# Nanobody changes against oxalate–CoA ligase

Our target is oxalate–CoA ligase from Pentapetalae, possibly just one domain of it.

Target sequence: MPNSPNKLRPPSEKISPIEVDAVLLSHPDIAQAVAFGIPDDKYGEEINCAVIPREGSNLDEAEVARFCKKNLAAFKVPKKVFITDSLPKTATGKIQRRIVSEHFLAQISTAKVPKFGA

Starting nanobody, numbered sequentially along the chain: QVQLVETGGGSVQAGDSLTLSCAASERISDFSILGWYRQVPGKEREPVAALIVRTGETNYADSVEGRFTISRDNAKNTMYLRMSSLKPEDTAVYYCAATEIDEDGFYRVYWGQGTQVTVSS

The two are predicted to dock like this:
């Protein structure tokens, strides 16, 4: 069922978001991480990530990207890294990829993004 | 598949209001994000407004904030863009869009055919 509504990726190569999360979370300065999609162009799907650094770390997007390039095949490396202090959650407090993707896909201006979890 | 059809475009004067409608062939409550985009010839399509179906949260481009309002009517399977205080720089082809997001966070965007809005000074 490669083109079902709940499976939106083409039937060729698939990226496991769980694999990308696991690599990100192996970094000593990453407290939380979620791989997800964002809008980038009209033809493609991209995988990106949101990362919450551990308290007191100097983690930036460049360091996360370098770490992913060392530890993932090239097509699995997130295209963009978002450093954030919180992630959107369900009403029950769960972090879900769909809700994280929803949040970042709906952004039109970064200056107006409300804080997550508030 | 999913079909989106815009109506309500036209020619107006600066300062006028206009409401665009977008009727969907599927339940709009089944999508994750409803949105409006616009395109000026020779430029890339740009986002104008977005509405998160799950929460009702809306987001707008800075250039239209306070003037444009995205909304929906689930019973009519229709989303809307109410445009007020229109300016000549709002002249563009307007596209509605509906986005599905799967459990892994991957997405697909369905597009309407576009409707022209022309604002004369």
């Amino acid at each position: 069922m490669p083109n079902s509504p709940n499976k939106l990726r083409p039937p060729s190569e698939k990226i496991s978001p769980i694999e990308v999360d696991a690599v990100l979370l192996s970094h000593p300065d990453i407290a939380q991480a979620v791989a997800f999609g964002i809008p980038d162009d009209k033809y493609g799907e991209e995988i990106n990530c949101a990362v919450i650094p551990r308290e007191g770390s100097n983690l930036d997007e460049a360091e996360v990207a370098r770490f992913c390039k060392k530890n993932l095949a090239a097509f699995k490396v997130p295209k963009k890294v978002f450093i954030t202090d919180s992630l959107p959650k369900t009403a029950t407090g769960k972090i879900q990829r769909r809700i994280v993707s929803e949040h970042f896909l709906a952004q039109i201006s970064t200056a107006k993004v409300p804080k997550f979890g508030a | 598949q999913v079909q989106l059809v815009e109506t309500g475009g036209g020619s107006v004067q600066a300062g006028d209001s206009l409401t665009l409608s977008c009727a969907a062939s599927e339940r709009i409550s089944d999508f994750s994000i409803l949105g409006w985009y616009r395109q000026v010839p020779g430029k890339e399509r740009e986002p104008v407004a977005a509405l998160i179906v799950r929460t009702g949260e809306t987001n707008y481009a800075d250039s239209v904030e306070g003037r444009f309002t995205i909304s929906r009517d689930n019973a009519k399977n229709t989303m809307y863009l109410r445009m007020s205080s229109l300016k000549p720089e709002d002249t563009a082809v307007y596209y509605c869009a509906a986005t599905e997001i799967d459990e892994d966070g991957f997405y697909r965007v369905y597009w309407g055919q576009g409707t022209q809005v022309t604002v004369s000074s």

Every structure and outcome here is a model's prediction, and none has been checked by experiment.

## I52Y and F106Y

We begin with two tyrosines. Binder I52, in CDR2, rests against target E102 and A106, while F106, in CDR3, lies on target R9 and E45. With both changes, the predicted interface is far less stable. The nanobody finds no reliable placement, so we cannot tell which tyrosine is responsible.

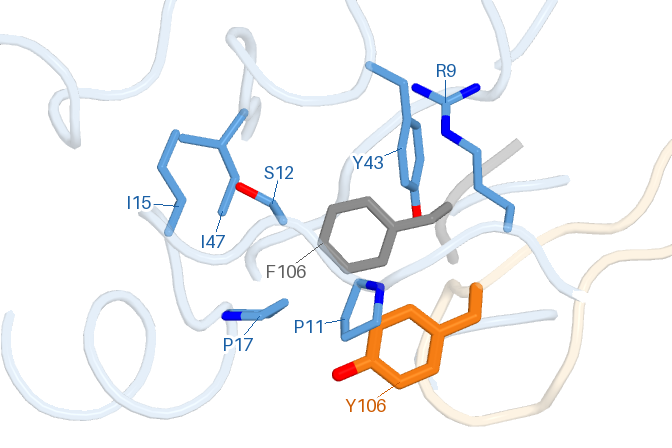
F106Y near target R9, I15 and P17, with the old side chain gray, the new one orange and target residues blue. Dashes in these pictures mark polar contacts in a single prediction; the text counts only contacts that most of the models share.

## R54K, D102S and Y107Q

In CDR2, R54 touches target I99 and forms a salt bridge with target E102. In CDR3, D102 meets target L8, and Y107 covers target I38, P39 and L105. Given these changes, we expect a less stable complex. Its geometry is uncertain, though shrinking Y107 while altering the salt bridge could cost both packing and attraction.

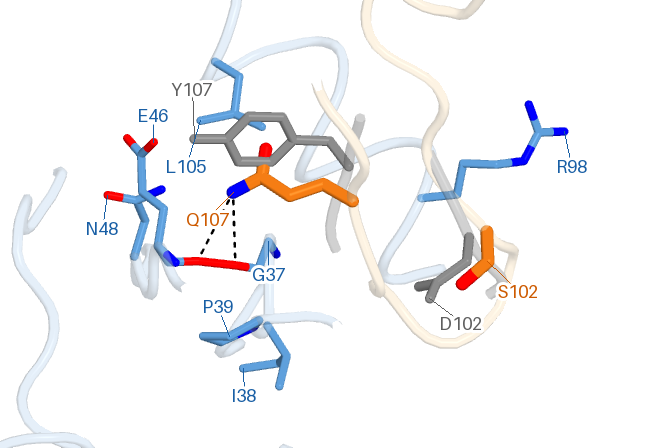
Y107Q and D102S, with target I38, P39, R98 and L105.

## I33Y and R108W

CDR1's I33 sits against target E102, L105 and A106, and CDR3's R108 against target L8. We can label this pair as strongly reducing predicted affinity. No dependable complex emerges. Perhaps a ring is too bulky against the target's helix, but we cannot separate the two changes.

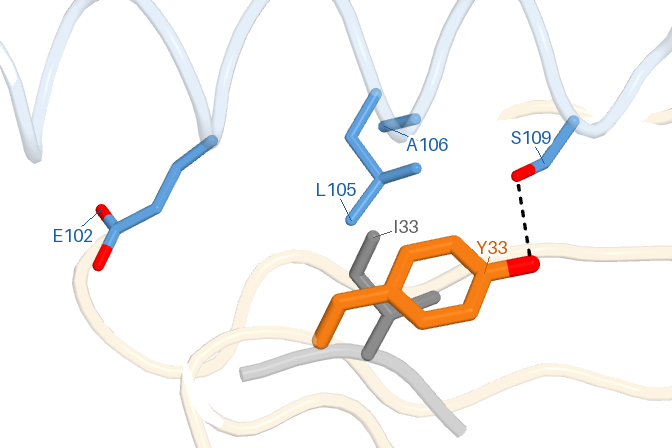
I33Y beside target E102, L105 and A106.

## D102E and Y107F

Back in CDR3, D102 contacts target L8, and Y107 contacts target I38, P39 and L105. The predicted verdict for binding is essentially no change, so we keep the baseline, our best design so far. Binder F107 lies on target G37 and L105, and binder E103 gains a salt bridge with target R98, while D104 leaves target P17. The tyrosine hydroxyl looks dispensable.

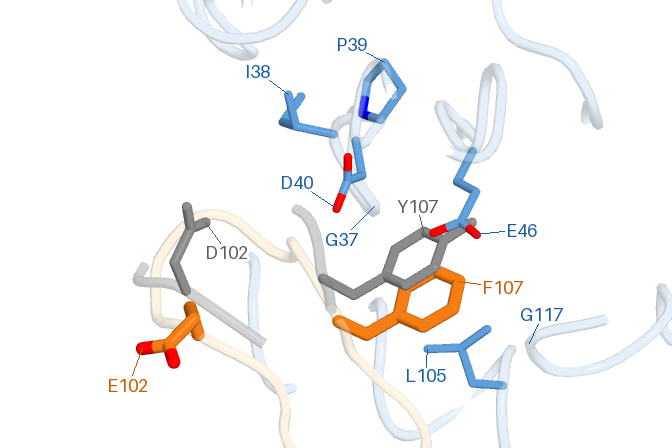
Y107F and D102E, with target G37, I38, P39 and L105.

## S32Y and R54I

CDR1's S32 only grazes target R98 and E102, while R54 holds its salt bridge to that same glutamate. The resulting interface is plausibly far less stable, and the model settles on no clear arrangement. Isoleucine cannot form the salt bridge, and the tyrosine may add crowding.

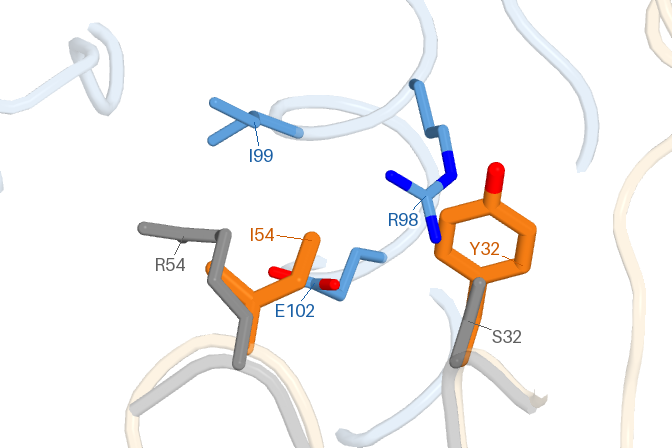
S32Y and R54I laid onto the earlier design's pose, near target R98, I99 and E102.

## I33V, D104Y and Y107T

Here I33 leans on the target's E102–A106 stretch, D104 in CDR3 pairs with target R9 and touches P17, and Y107 covers target I38, P39 and L105. The complex is expected to be about as stable as before, and the baseline stays.

The nanobody shifts. V33 keeps the isoleucine's partners, Y104 gives up the salt bridge, and T107 touches target P39 while its backbone hydrogen-bonds to target E45. Apparently position 107 can do without a ring.

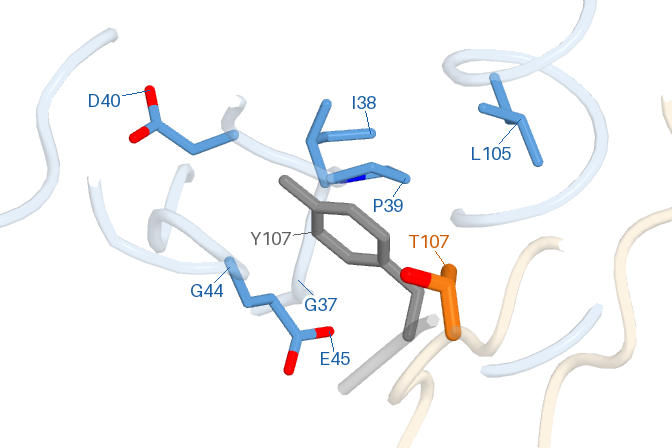
Y107T among target G37, P39, E45 and L105.

## S32N and F106H

Binder S32 hardly reaches target R98 and E102, and F106 rests on target R9 and E45. This step counts as affinity-enhancing in the prediction, and becomes our baseline.

The nanobody repositions, with N32 hydrogen-bonding to target E102 and I52 reaching target H103. H106 just brushes target I15 and P17, and G105 loses its backbone bond to target S101. Asparagine's longer reach may help, but the pair shares the credit.

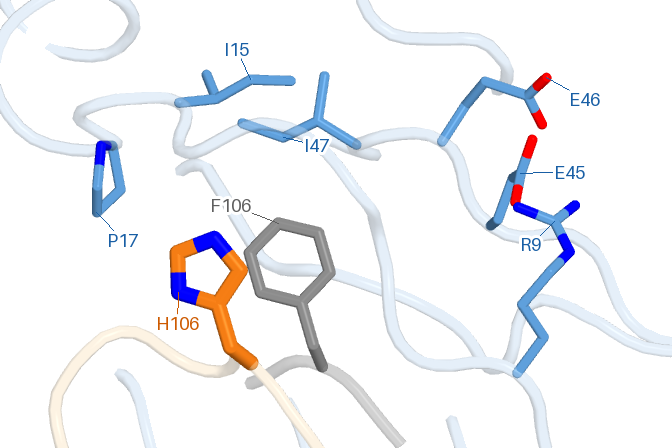
F106H near target R9, I15, P17 and E45.

## A50L and E57L

In CDR2, A50 touches target A106, and E57 skims target H103. With two leucines, the predicted verdict is impaired binding. L50 reaches target A106 and I108, but L57 makes no lasting contact. Binder I33 and I52 each lose a partner, and I101 loses its backbone bond to target R98. Extra bulk may be easing the neighbors off the helix.

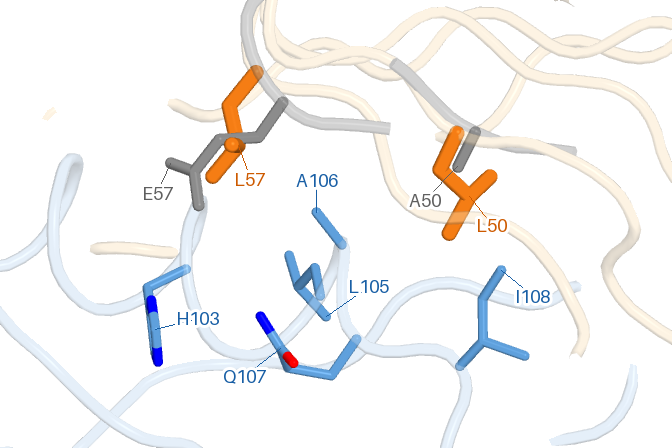
A50L and E57L beside target H103, A106 and I108.

## G105L and Y107W

CDR3's G105 lies lightly against target G37, R97 and S101, and Y107 covers target G37 through P39, plus L105. Enlarging both gives a much less stable interface in the model. No trustworthy placement remains, possibly because the loop has little spare room along the target's strand.

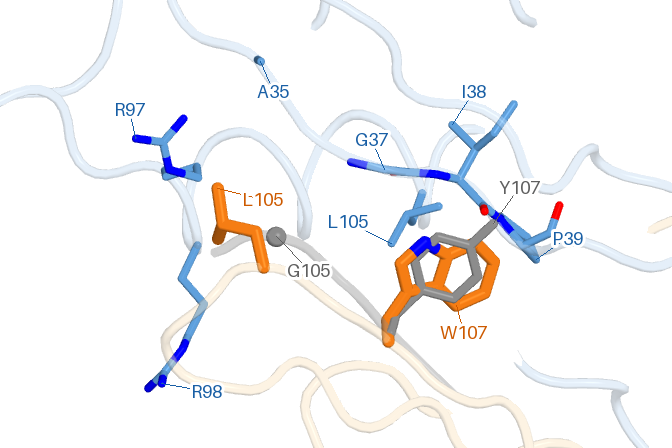
Y107W and G105L laid onto the earlier design's pose, with target G37, P39, R97 and L105.

## G105R and Y107D

Now we put charges at those same positions, replacing the lightly touching glycine and the broadly packed tyrosine. We expect this complex to be far less stable. The nanobody moves, R105 finds no steady partner, and D107 touches only target I38. A carboxylate probably suits this largely nonpolar patch poorly.

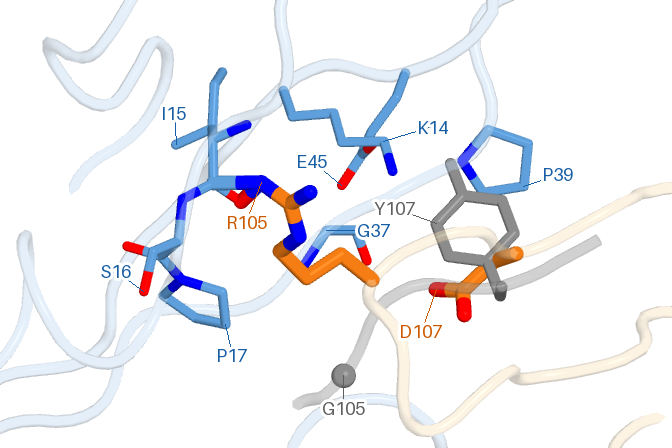
Y107D and G105R, with target P17, G37, P39 and E45.

## H106L and R108Y

In the baseline, H106 brushes target I15 and P17, and R108 has no consistent partner. The pair comes out as sharply affinity-reducing in the model. Y108 packs against and hydrogen-bonds to target R9, but L106 is left unengaged, and the shifted nanobody loses I52's contact with target H103. These contacts do not fully explain so large a drop.

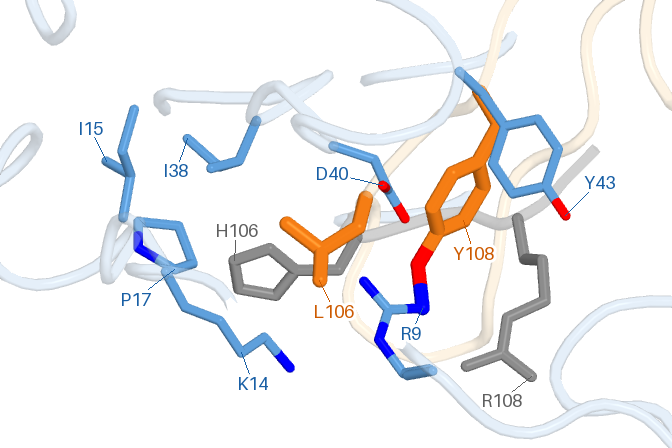
H106L and R108Y, with target R9, I15 and P17.

## I33V, D104Y and Y107S

Binder I33 still rests on target E102, L105 and A106. D104 now skims target P17 and R97, and Y107 spans target G37 through P39, and L105. The predicted verdict is improved binding, and we carry all three changes forward.

S107 touches target P39, hydrogen-bonds to the target's G37 backbone, and uses its own backbone to bond with target E45. V33 keeps its partners and Y104 touches only lightly. As the nanobody shifts, H106 settles on target P17, though I101 leaves target R98. Serine may let the loop lie closer to the strand. The earlier threonine version had a different baseline, so it does not isolate serine's effect.

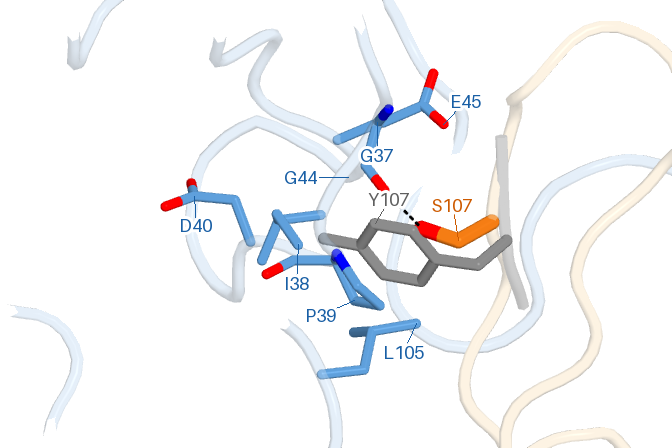
Y107S among target G37, P39, E45 and L105.

## Y104E and H106F

Binder Y104 grazes target P17, I18 and R97. H106 now lies against target K14, P17 and E45, hydrogen-bonding to that glutamate. The interface is plausibly much less stable after these changes. E104 makes a backbone bond to target R97, and F106 still packs, but its ring cannot donate a hydrogen bond. S107 also loses its bond to target G37, suggesting that these polar contacts support each other.

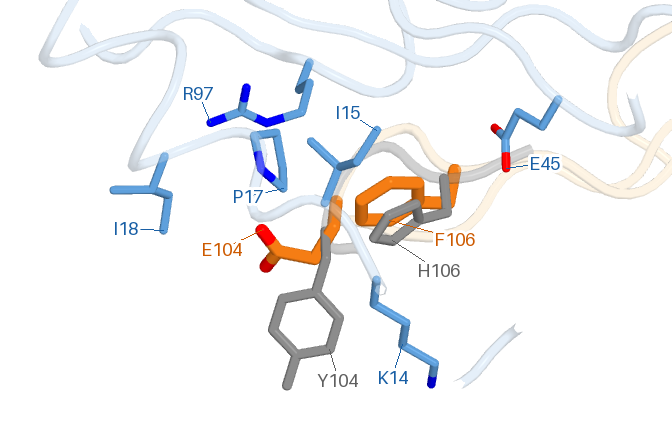
H106F and Y104E, with target P17, I18, E45 and R97.

## Y104V, H106Y and R108L

We again replace the lightly touching Y104 and the E45-bonded H106, along with R108, which skims target P39. The complex is predicted to be far less stable. V104 bonds through its backbone to target R97, Y106 bonds to the target's I15 backbone, and L108 barely reaches target N6. Losing the bond to E45, and the backbone pairing of G105 with target G37, may outweigh those additions.

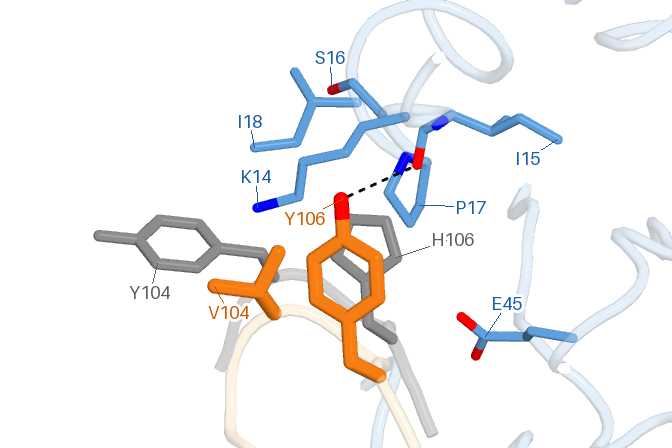
H106Y and Y104V near target I15, P17, I18 and E45.

## N32D and S107A

Both binder residues make hydrogen bonds, N32 to target E102 and S107 to the target's G37 backbone. We would label the changes affinity-reducing, as computed. D32 gains a salt bridge with target R98 but sits near the like-charged E102. A107 keeps its contacts with target P39 and E45, but has no hydroxyl for G37. Either the repulsion or the missing bond could be responsible.

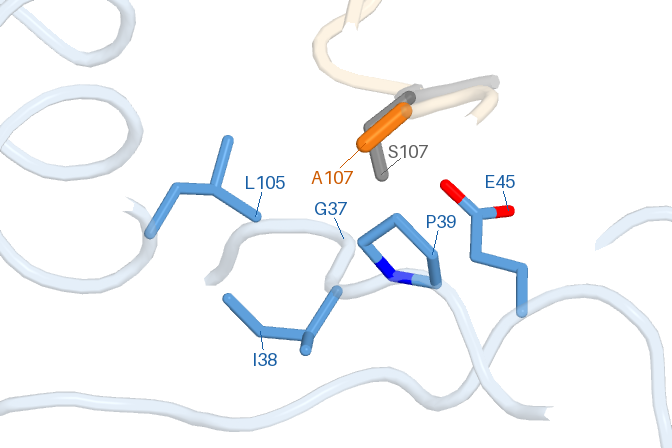
S107A beside target G37, P39 and E45.

## I52Y, Y104R and G105S

Binder I52 rests on target E102, H103 and A106, Y104 grazes target P17, I18 and R97, and G105 pairs backbone to backbone with target G37. The predicted verdict is severely impaired binding, with no reliable geometry. Crowding at 52 or 105 is plausible, as is repulsion between the new arginine and target R97.

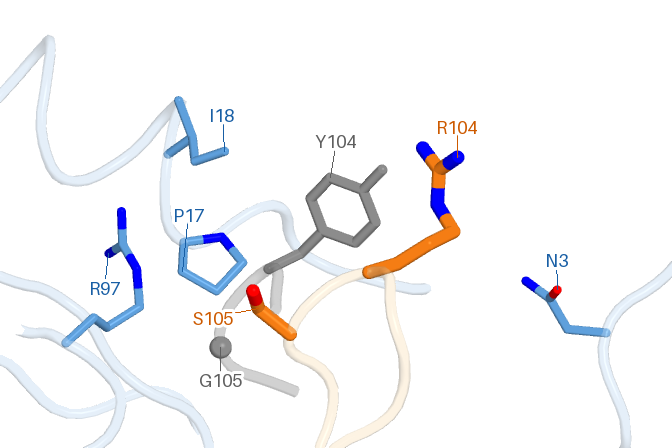
G105S and Y104R laid onto the earlier design's pose, near target P17, I18 and R97.

## T99F and D102E

In CDR3, T99 touches target L105, while D102 scarcely reaches target R98. The modelled interface is more stable, and this becomes the baseline.

F99 spans target P39 and L105, a nonpolar surface that Y107 once covered. The binder's new E102 forms a salt bridge with target R9, although N32 loses its hydrogen bond. Both additions make chemical sense, but D102E also appeared in a neutral step, so its value may depend on its surroundings.

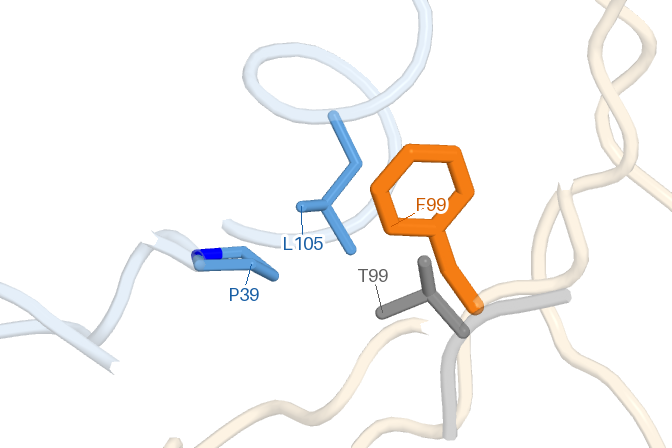
T99F with target P39 and L105.

## F99W and S107N

Binder F99 covers target P39 and L105, and S107 engages target G37, P39 and E45. With both enlarged, we expect a far less stable complex. Each new residue keeps the same partners, so local contacts do not explain the drop. Farther away, the salt bridge from framework R45 to target D41 disappears, as does N59's packing on target I108. The bulk may be disturbing the wider fit.

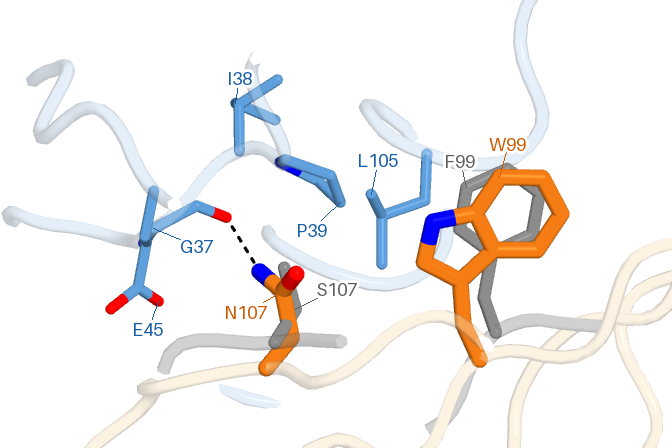
S107N and F99W, with target G37, P39, E45 and L105.

## R108E and V109L

Binder R108 sits near the like-charged target R9, and its CDR3 neighbor V109 touches target P39. This pair is predicted to reduce affinity. E108 meets target K7, and L109 stays on P39. However, R45 loses its salt bridge, N59 leaves target I108, and H106 leaves target E13. Those losses may outweigh any relief from repulsion.

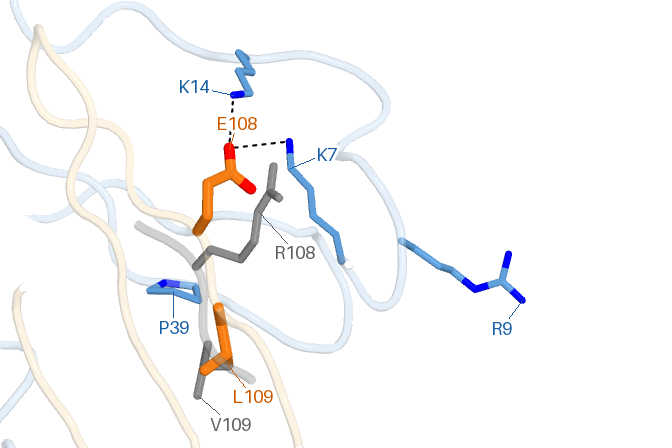
R108E and V109L near target K7, R9 and P39.

## What this target wants

Our best design carries S32N, I33V, T99F, D102E, D104Y, F106H and Y107S. It is predicted to bind far better than the start, with a confidently modelled interface.

Its sequence: QVQLVETGGGSVQAGDSLTLSCAASERISDFNVLGWYRQVPGKEREPVAALIVRTGETNYADSVEGRFTISRDNAKNTMYLRMSSLKPEDTAVYYCAAFEIEEYGHSRVYWGQGTQVTVSS

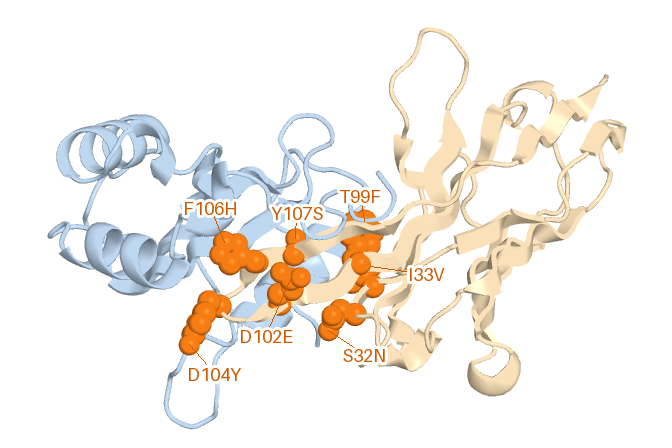
The whole final complex, with the target pale blue, the binder pale orange and side chains that differ from the start as orange spheres.

Along the target's helix from R98 to A106, the predictions favor modest nonpolar side chains: binder V33, A50, I52 and I101. Polar partners surround them, with R54 pairing with target E102, E57 bonding to target H103, and N59 to the target's A106 backbone.

At target G37, P39 and E45, they favor a compact CDR3 that makes hydrogen bonds, using glycine at 105, histidine at 106 and serine at 107. Binder F99 covers target P39 and L105, and Y104 rests on target I18. Salt bridges join binder E102 to target R9, and binder R45 to target D41.

The predictions discourage tyrosine at 33 or 52, tryptophan at 99 or 107, aspartate at 32 or 107, and replacing R54, G105 or H106. Because every step combines changes, these warnings apply most firmly to the combinations we have seen.